Engineer: The target is an Anaeromyxobacter anti-sigma-factor antagonist: MLHLRLEHRNGALVVTPLAARLDAESAVELRTLIAGQAVGRRRVVVSLEHVATMDGSALAALISILKSMDPGAELRLARASPSVRALLARTRLDALFPTFDDEAAALGG

The starting design is a 79-residue minibinder: EEEEEEEEEERRRRLKRRFIDAMERFMQVEGARELSDDDIEAFYDWFERELEEAEDDEEEFEEAFERFLERARRRRRRR

Predicted complex (target, then binder):
């Protein structure tokens, strides 16, 4: 079971998965737990502070969450590990998910 | 002119939605295992070519994408 921390900051939802690895099983849980919370939000920040690795299933979940949000809404990432940053760059999904060093930076702008 | 700008913007949003949907489905097929640079490049090469060919025909785009995914699944079985 995937545990999440949810908080509201500056009118945005900040979601922090508490797993070290986001894979196919946790990706389904992540999508299920977040999608309803993201509805109507202009900005959602997913903090990857605890996440060491992700695979493509986890990326698919992030894409699915973004699809459920209103047009123009953003899903931003914070604290991505070097492994996760490399995956985003290789897949060119860093253009779809703006990535920031920390939550404060992701909430800015 | 305002109607043209709205139509262009709607076209851009439709194309972005297609990309997002195709990428999501590609990741669902390929992503549970390690993604190679070749797999990723193949997706982008396919997407750019077929997106313009299928422009307003959602059914044609879907059929082409199903063929692409089938090829991707065959490549995975060989690895």
């Amino acid at each position: 079971m995937l545990h999440l921390r949810l908080e509201h900051r500056n009118g945005a939802l900040v979601v922090t998965p508490l797993a070290a690895r986001l894979d196919a099983e946790s990706a389904v849980e992540l999508r299920t737990l977040i999608a309803g919370q993201a509805v109507g939000r202009r900005r959602v920040v997913v903090s990857l502070e605890h996440v060491a690795t992700m695979d493509g299933s986890a990326l698919a979940a992030l894409i699915s969450i973004l699809k459920s949000m209103d047009p123009g809404a953003e899903l931003r990432l914070a604290r991505a590990s070097p492994s996760v940053r490399a995956l985003l760059a290789r897949t060119r999904l860093d253009a779809l998910f703006p990535t920031f060093d920390d939550e404060a930076a992701a909430l800015g702008g | 002119e305002e109607e043209e700008e709205e139509e262009e913007e709607e076209r851009r949003r439709r194309l972005k939605r297609r990309f997002i949907d195709a990428m999501e489905r590609f990741m669902q097929v390929e992503g549970a295992r390690e993604l190679s640079d070749d797999d990723i490049e193949a997706f982008y090469d396919w997407f750019e070519r077929e997106l313009e060919e299928a422009e307003d025909d959602e059914e044609e785009f879907e059929e082409a994408f199903e063929r692409f995914l089938e090829r991707a699944r065959r490549r995975r079985r060989r690895r």

Where do they meet?

Analyst: The binder's first helix lies across a nonpolar target patch including Leu59, Ala60, Ile63, Leu93 and Leu96, with Lys67 alongside. The following loop and second helix reach target Arg90, Thr91 and Arg92. All structures and binding outcomes here come from computation, not measurement.

Engineer: Take phenylalanine in place of binder Arg17, glycine in place of Gln28 and lysine in place of Leu35. Only Leu35 has a firm contact, a backbone hydrogen bond to target Arg90. Is this a worse binder?

Analyst: Yes, it is predicted to bind worse. Phe17 reaches target Lys67, but the hydrogen bond disappears. Lysine may sit poorly near Arg90's positive charge, though any of the substitutions could contribute.

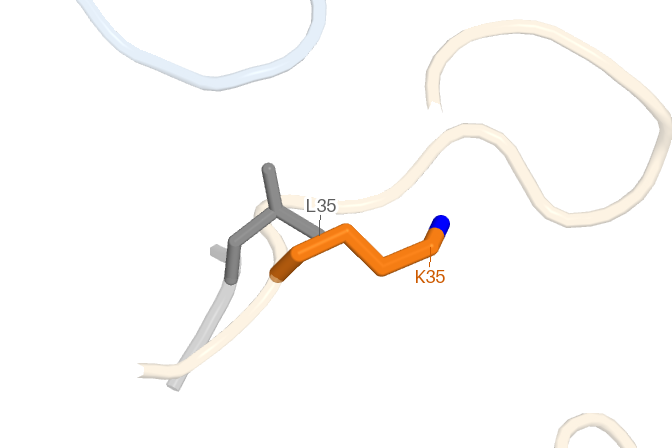
Lysine in place of Leu35, old binder overlaid on the new pose, with old side chains gray, new ones orange and target residues blue, though none is close enough to appear here. Throughout, dashed lines are the polar contacts of just the one model drawn; the text goes by what most predictions agree on, which may be fewer bonds.

Engineer: What is the impact of just alanine in place of Leu35?

Analyst: Predicted binding strength decreases. The backbone bond survives, but binder Met27 loses target Ala60 and binder Ile40 loses Arg90. Leucine's bulk probably supports the surrounding packing.

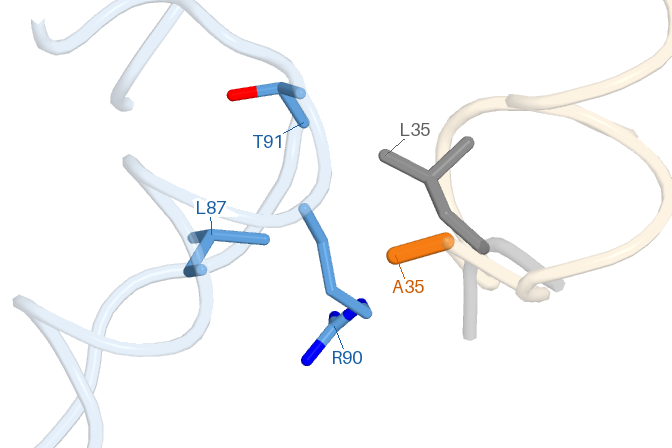
Alanine in place of Leu35, with target Leu87, Arg90 and Thr91.

Engineer: Met27 rests against target Gly56, Leu59, Ala60 and Thr91. What is the effect of threonine in place of Met27?

Analyst: Negative, as modelled. Only the Ala60 contact remains. Threonine is probably too short to span this patch.

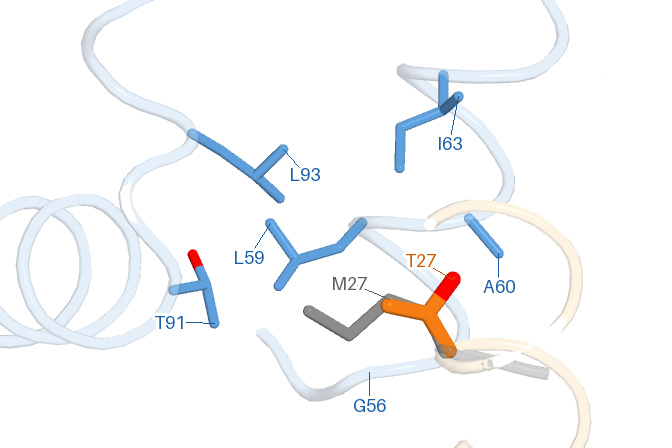
Threonine in place of Met27, with target Gly56, Leu59, Ala60 and Thr91 among its neighbors.

Engineer: Ile20 touches target Lys67 and Leu96. Is leucine in place of Ile20 a gain, a loss or neutral?

Analyst: A predicted gain, and the new baseline. Leu20 keeps both contacts and adds Ile63, while binder Phe19 reaches target Leu93. Branching farther from the backbone apparently fits better.

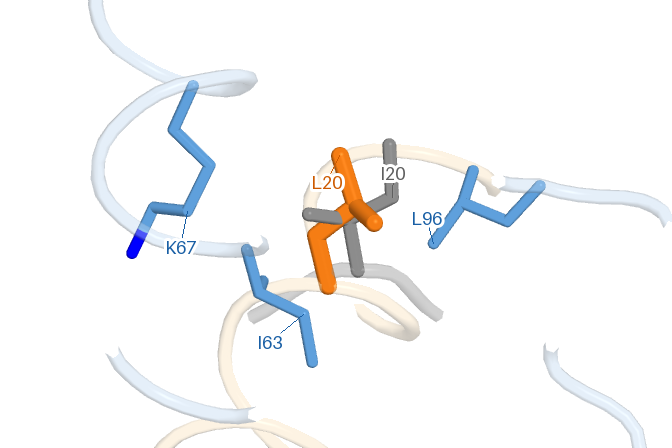
Leucine in place of Ile20, with target Ile63, Lys67 and Leu96.

Engineer: Consider glutamine in place of Met27, phenylalanine in place of Ala32 and valine in place of Leu35. Besides the contacts described, Ala32 grazes target Asp55 and Ser57. Is binding worse than the baseline's?

Analyst: Yes, far worse in the prediction, with no reliable binding geometry. A polar amide on the nonpolar patch is one suspect, but nothing isolates it.

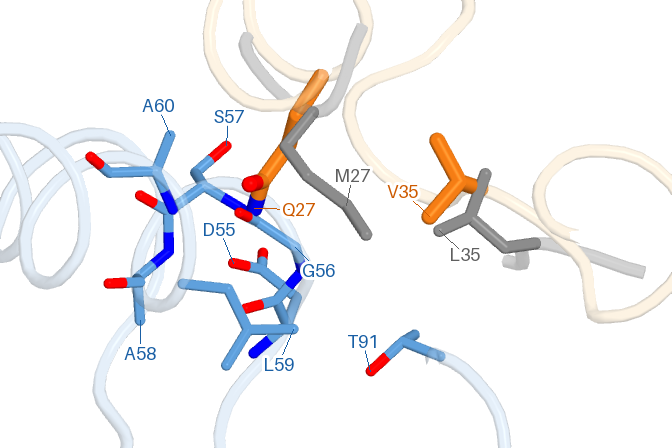
Glutamine in place of Met27 and valine in place of Leu35, overlaid on the earlier pose near target Gly56, Leu59 and Thr91.

Engineer: Next, methionine in place of Phe19, phenylalanine in place of Leu20 and serine in place of Glu24. Glu24 lies against target Ala60 and Ile63, hydrogen-bonds to Ser64 and pairs with Lys67. What happens?

Analyst: Predicted binding strength drops sharply, and the binder's placement is uncertain. Serine cannot form that salt bridge, and a ring may crowd position 20.

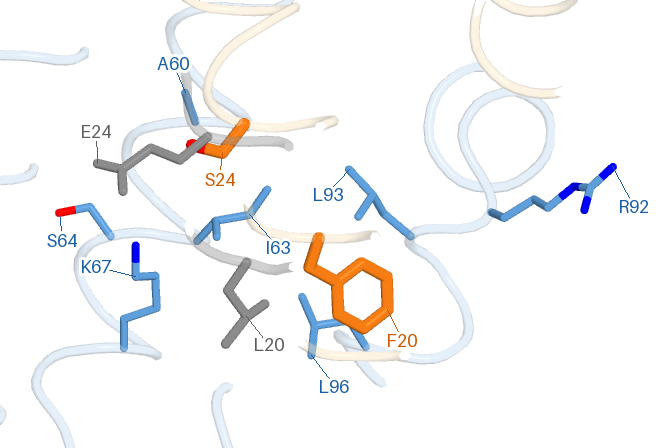
Phenylalanine in place of Leu20 and serine in place of Glu24, near target Ile63, Ser64 and Lys67.

Engineer: Met23 contacts target Ile63 and Leu93. What is the effect of glutamine in place of Met23?

Analyst: Negative, by prediction. Gln23 only brushes those residues and Leu96. The sizes are similar, so polarity is the likely problem.

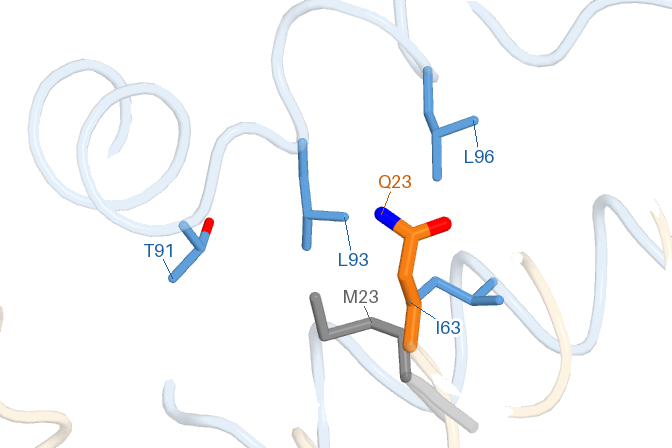
Glutamine in place of Met23, with target Ile63, Thr91, Leu93 and Leu96.

Engineer: How would you label serine in place of Glu1, proline in place of Glu2 and valine in place of Ala72? None of the originals steadily touches the target.

Analyst: A computed gain, and all three enter the baseline. The new residues make no steady contact either. Binder Gln28 settles against target Ala60, while Phe19's contact and binder Gly31's backbone bond to Gly56 drop out. These shifts don't explain the improvement.

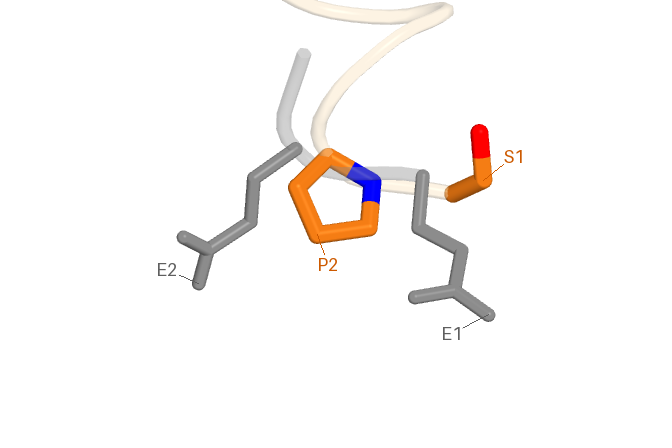
Serine in place of Glu1 and proline in place of Glu2, with no target residue nearby.

Engineer: Try tyrosine in place of Leu20, alanine in place of Ile40 and aspartate in place of Tyr44. Ile40 contacts target Arg90 and Thr91; Tyr44 hydrogen-bonds to Thr91's backbone and leans on Arg92. Is this worse?

Analyst: Yes, it is expected to bind far worse, and no dependable pose emerges. Disturbing both helices' contacts together may be too much.

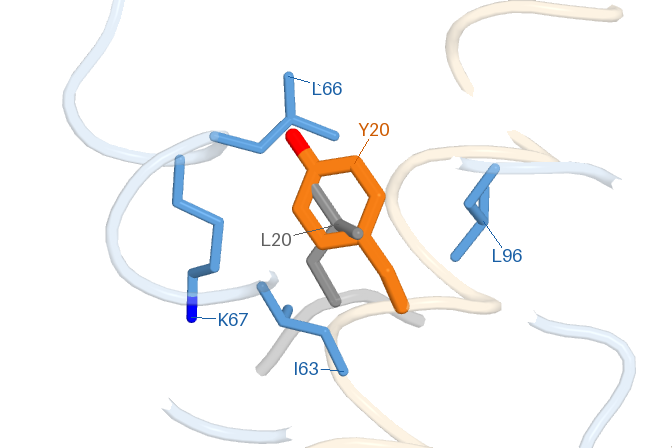
Tyrosine in place of Leu20, with target Ile63, Leu66, Lys67 and Leu96.

Engineer: What about phenylalanine in place of Met27, leucine in place of Ala32 and serine in place of Asp37? Met27 spans the nonpolar patch, Ala32 barely meets the target, and Asp37 forms a salt bridge with target Arg90.

Analyst: Modelled binding strength decreases. Phe27 trades Leu59 and Ala60 for Ile63 and Leu93, and Leu32 contacts Asp55, Leu59 and Leu87. Losing the salt bridge may cost more, or Leu32 may displace the ring.

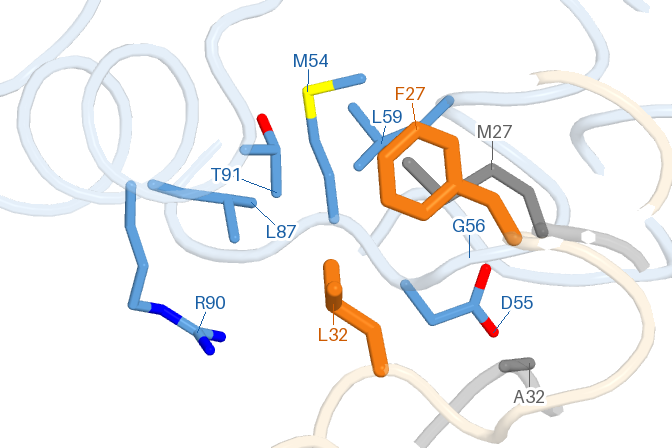
Phenylalanine in place of Met27 and leucine in place of Ala32, near target Asp55, Leu59 and Leu87.

Engineer: Now methionine in place of Leu20, glutamate in place of Gln28, glycine in place of Ala32 and phenylalanine in place of Tyr44. Of these originals, only Tyr44 hydrogen-bonds to the target. The effect?

Analyst: Negative, as computed. Met20 adds target Leu66 and binder Glu48 pairs with Arg92, but Glu28 loosens from Ala60 and Phe44 lacks the hydroxyl that bonded to Thr91. Those losses may outweigh the additions.

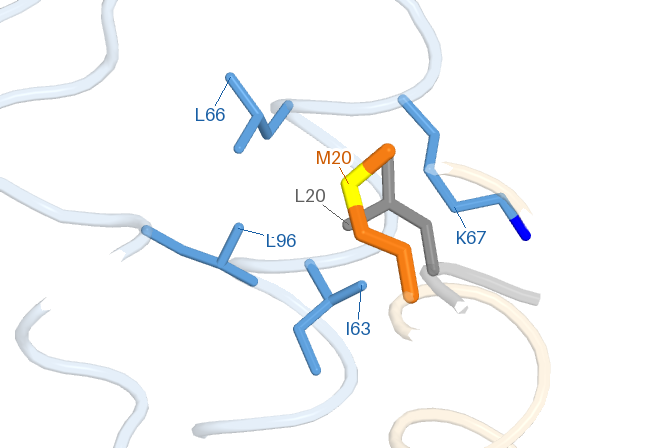
Methionine in place of Leu20, with target Ile63, Leu66, Lys67 and Leu96.

Engineer: Label aspartate in place of Gln28, which touches target Ala60, plus glycine in place of Asp37, Arg90's partner.

Analyst: A predicted loss. Asp28 keeps Ala60, but Gly37 makes no steady contact. The missing salt bridge is again plausible, though glycine may also loosen the helix.

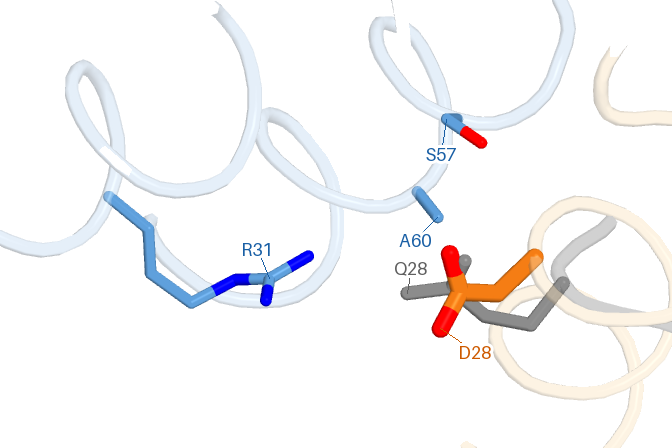
Aspartate in place of Gln28, with target Arg31, Ser57 and Ala60.

Engineer: Take isoleucine in place of Leu35, whose backbone bonds to target Arg90, and phenylalanine in place of Trp46, which has no steady target contact. Is it worse?

Analyst: No, it is predicted to bind better, and both join the baseline. Ile35 keeps the bond and adds packing against target Leu87. That may explain it, though Phe46 could help indirectly.

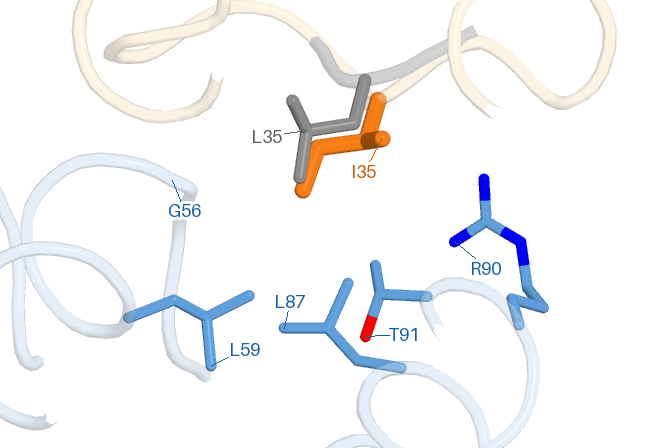
Isoleucine in place of Leu35, near target Leu87, Arg90 and Thr91.

Engineer: Consider methionine in place of Arg17, glutamine in place of Leu20, alanine in place of Glu24 and methionine in place of Ile40. Arg17 is free; the others touch target Lys67 or Arg90, among other residues. The impact?

Analyst: Expected binding strength falls steeply. Gln20 keeps only Lys67, Ala24 only Ile63, and Met40 only Thr91. Losing nonpolar packing and a salt bridge together is the likely cause.

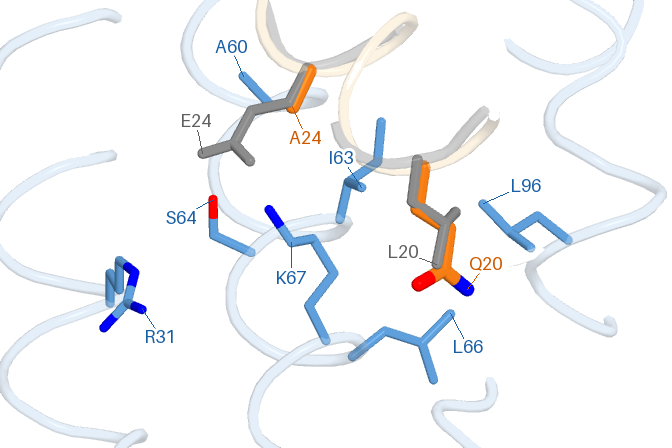
Glutamine in place of Leu20 and alanine in place of Glu24, near target Ile63, Lys67 and Leu96.

Engineer: What is the effect of phenylalanine in place of Met27, glycine in place of Ala32, valine in place of Ile40 and arginine in place of Glu53? Met27 and Ile40 both touch target Thr91, Ala32 skims Asp55, and Glu53 is free.

Analyst: Positive, in the prediction, and all four carry forward. Phe27 keeps methionine's contacts and adds Ile63 and Leu93, while Val40 retains just Thr91. Unlike the earlier Phe27 variant, this one has Asp37 and a tiny residue at 32, so the ring's value may depend on its surroundings.

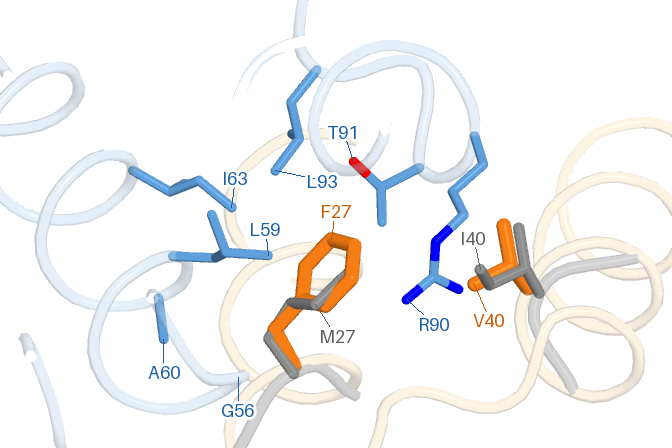
Phenylalanine in place of Met27 and valine in place of Ile40, near target Leu59, Ile63, Thr91 and Leu93.

Engineer: Label glutamate in place of Arg13, alanine in place of Gln28 and leucine in place of Glu30. Only Gln28 steadily touches the target, at Ala60.

Analyst: Neutral, as modelled, so the baseline stays. Ala28 only grazes the target and binder Ile35 loses some packing, suggesting those contacts are secondary.

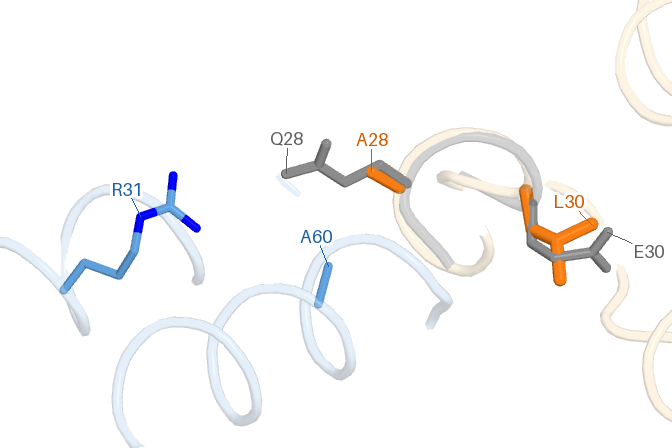
Alanine in place of Gln28 and leucine in place of Glu30, with target Arg31 and Ala60.

Engineer: Which design is best overall?

Analyst: The baseline carrying Ser1, Pro2, Leu20, Phe27, Gly32, Ile35, Val40, Phe46, Arg53 and Val72. It is predicted to bind far better than the start, with a confidently modelled interface: SPEEEEEEEERRRRLKRRFLDAMERFFQVEGGREISDDDVEAFYDFFERELERAEDDEEEFEEAFERFLERVRRRRRRR

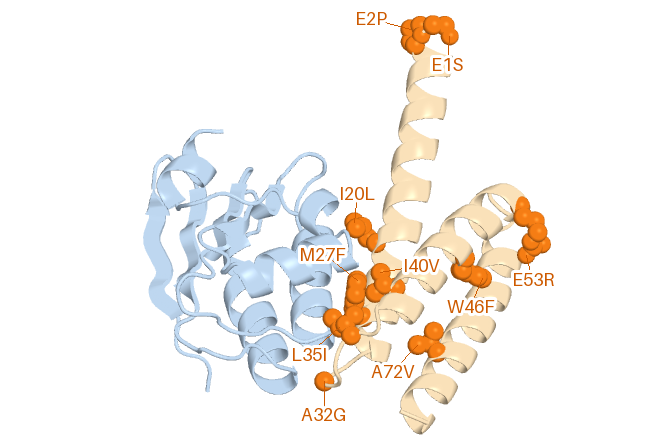
The final complex, target pale blue and binder pale orange, with side chains that differ from the start as orange spheres.

Engineer: What does this target want from a binder?

Analyst: The predictions favor nonpolar side chains over the target's Leu59, Ile63, Leu93 and Leu96: leucine at binder position 20, methionine at 23, and methionine or, with suitable neighbors, phenylalanine at 27. They also favor a small residue at 32 and a bulky aliphatic one at 35.

Around that core, the favored designs pair binder Asp21 and Glu24 with target Lys67, and Asp37 with Arg90. Binder Gly31, Ile35 and Tyr44 hydrogen-bond to target Gly56, Arg90 and Thr91, respectively.

The predictions disfavor polar residues at 23 and 27, and alanine at 35. Variants with aromatics or glutamine at 20, or lacking Glu24, Asp37 or Tyr44, also fare worse, though always alongside other substitutions.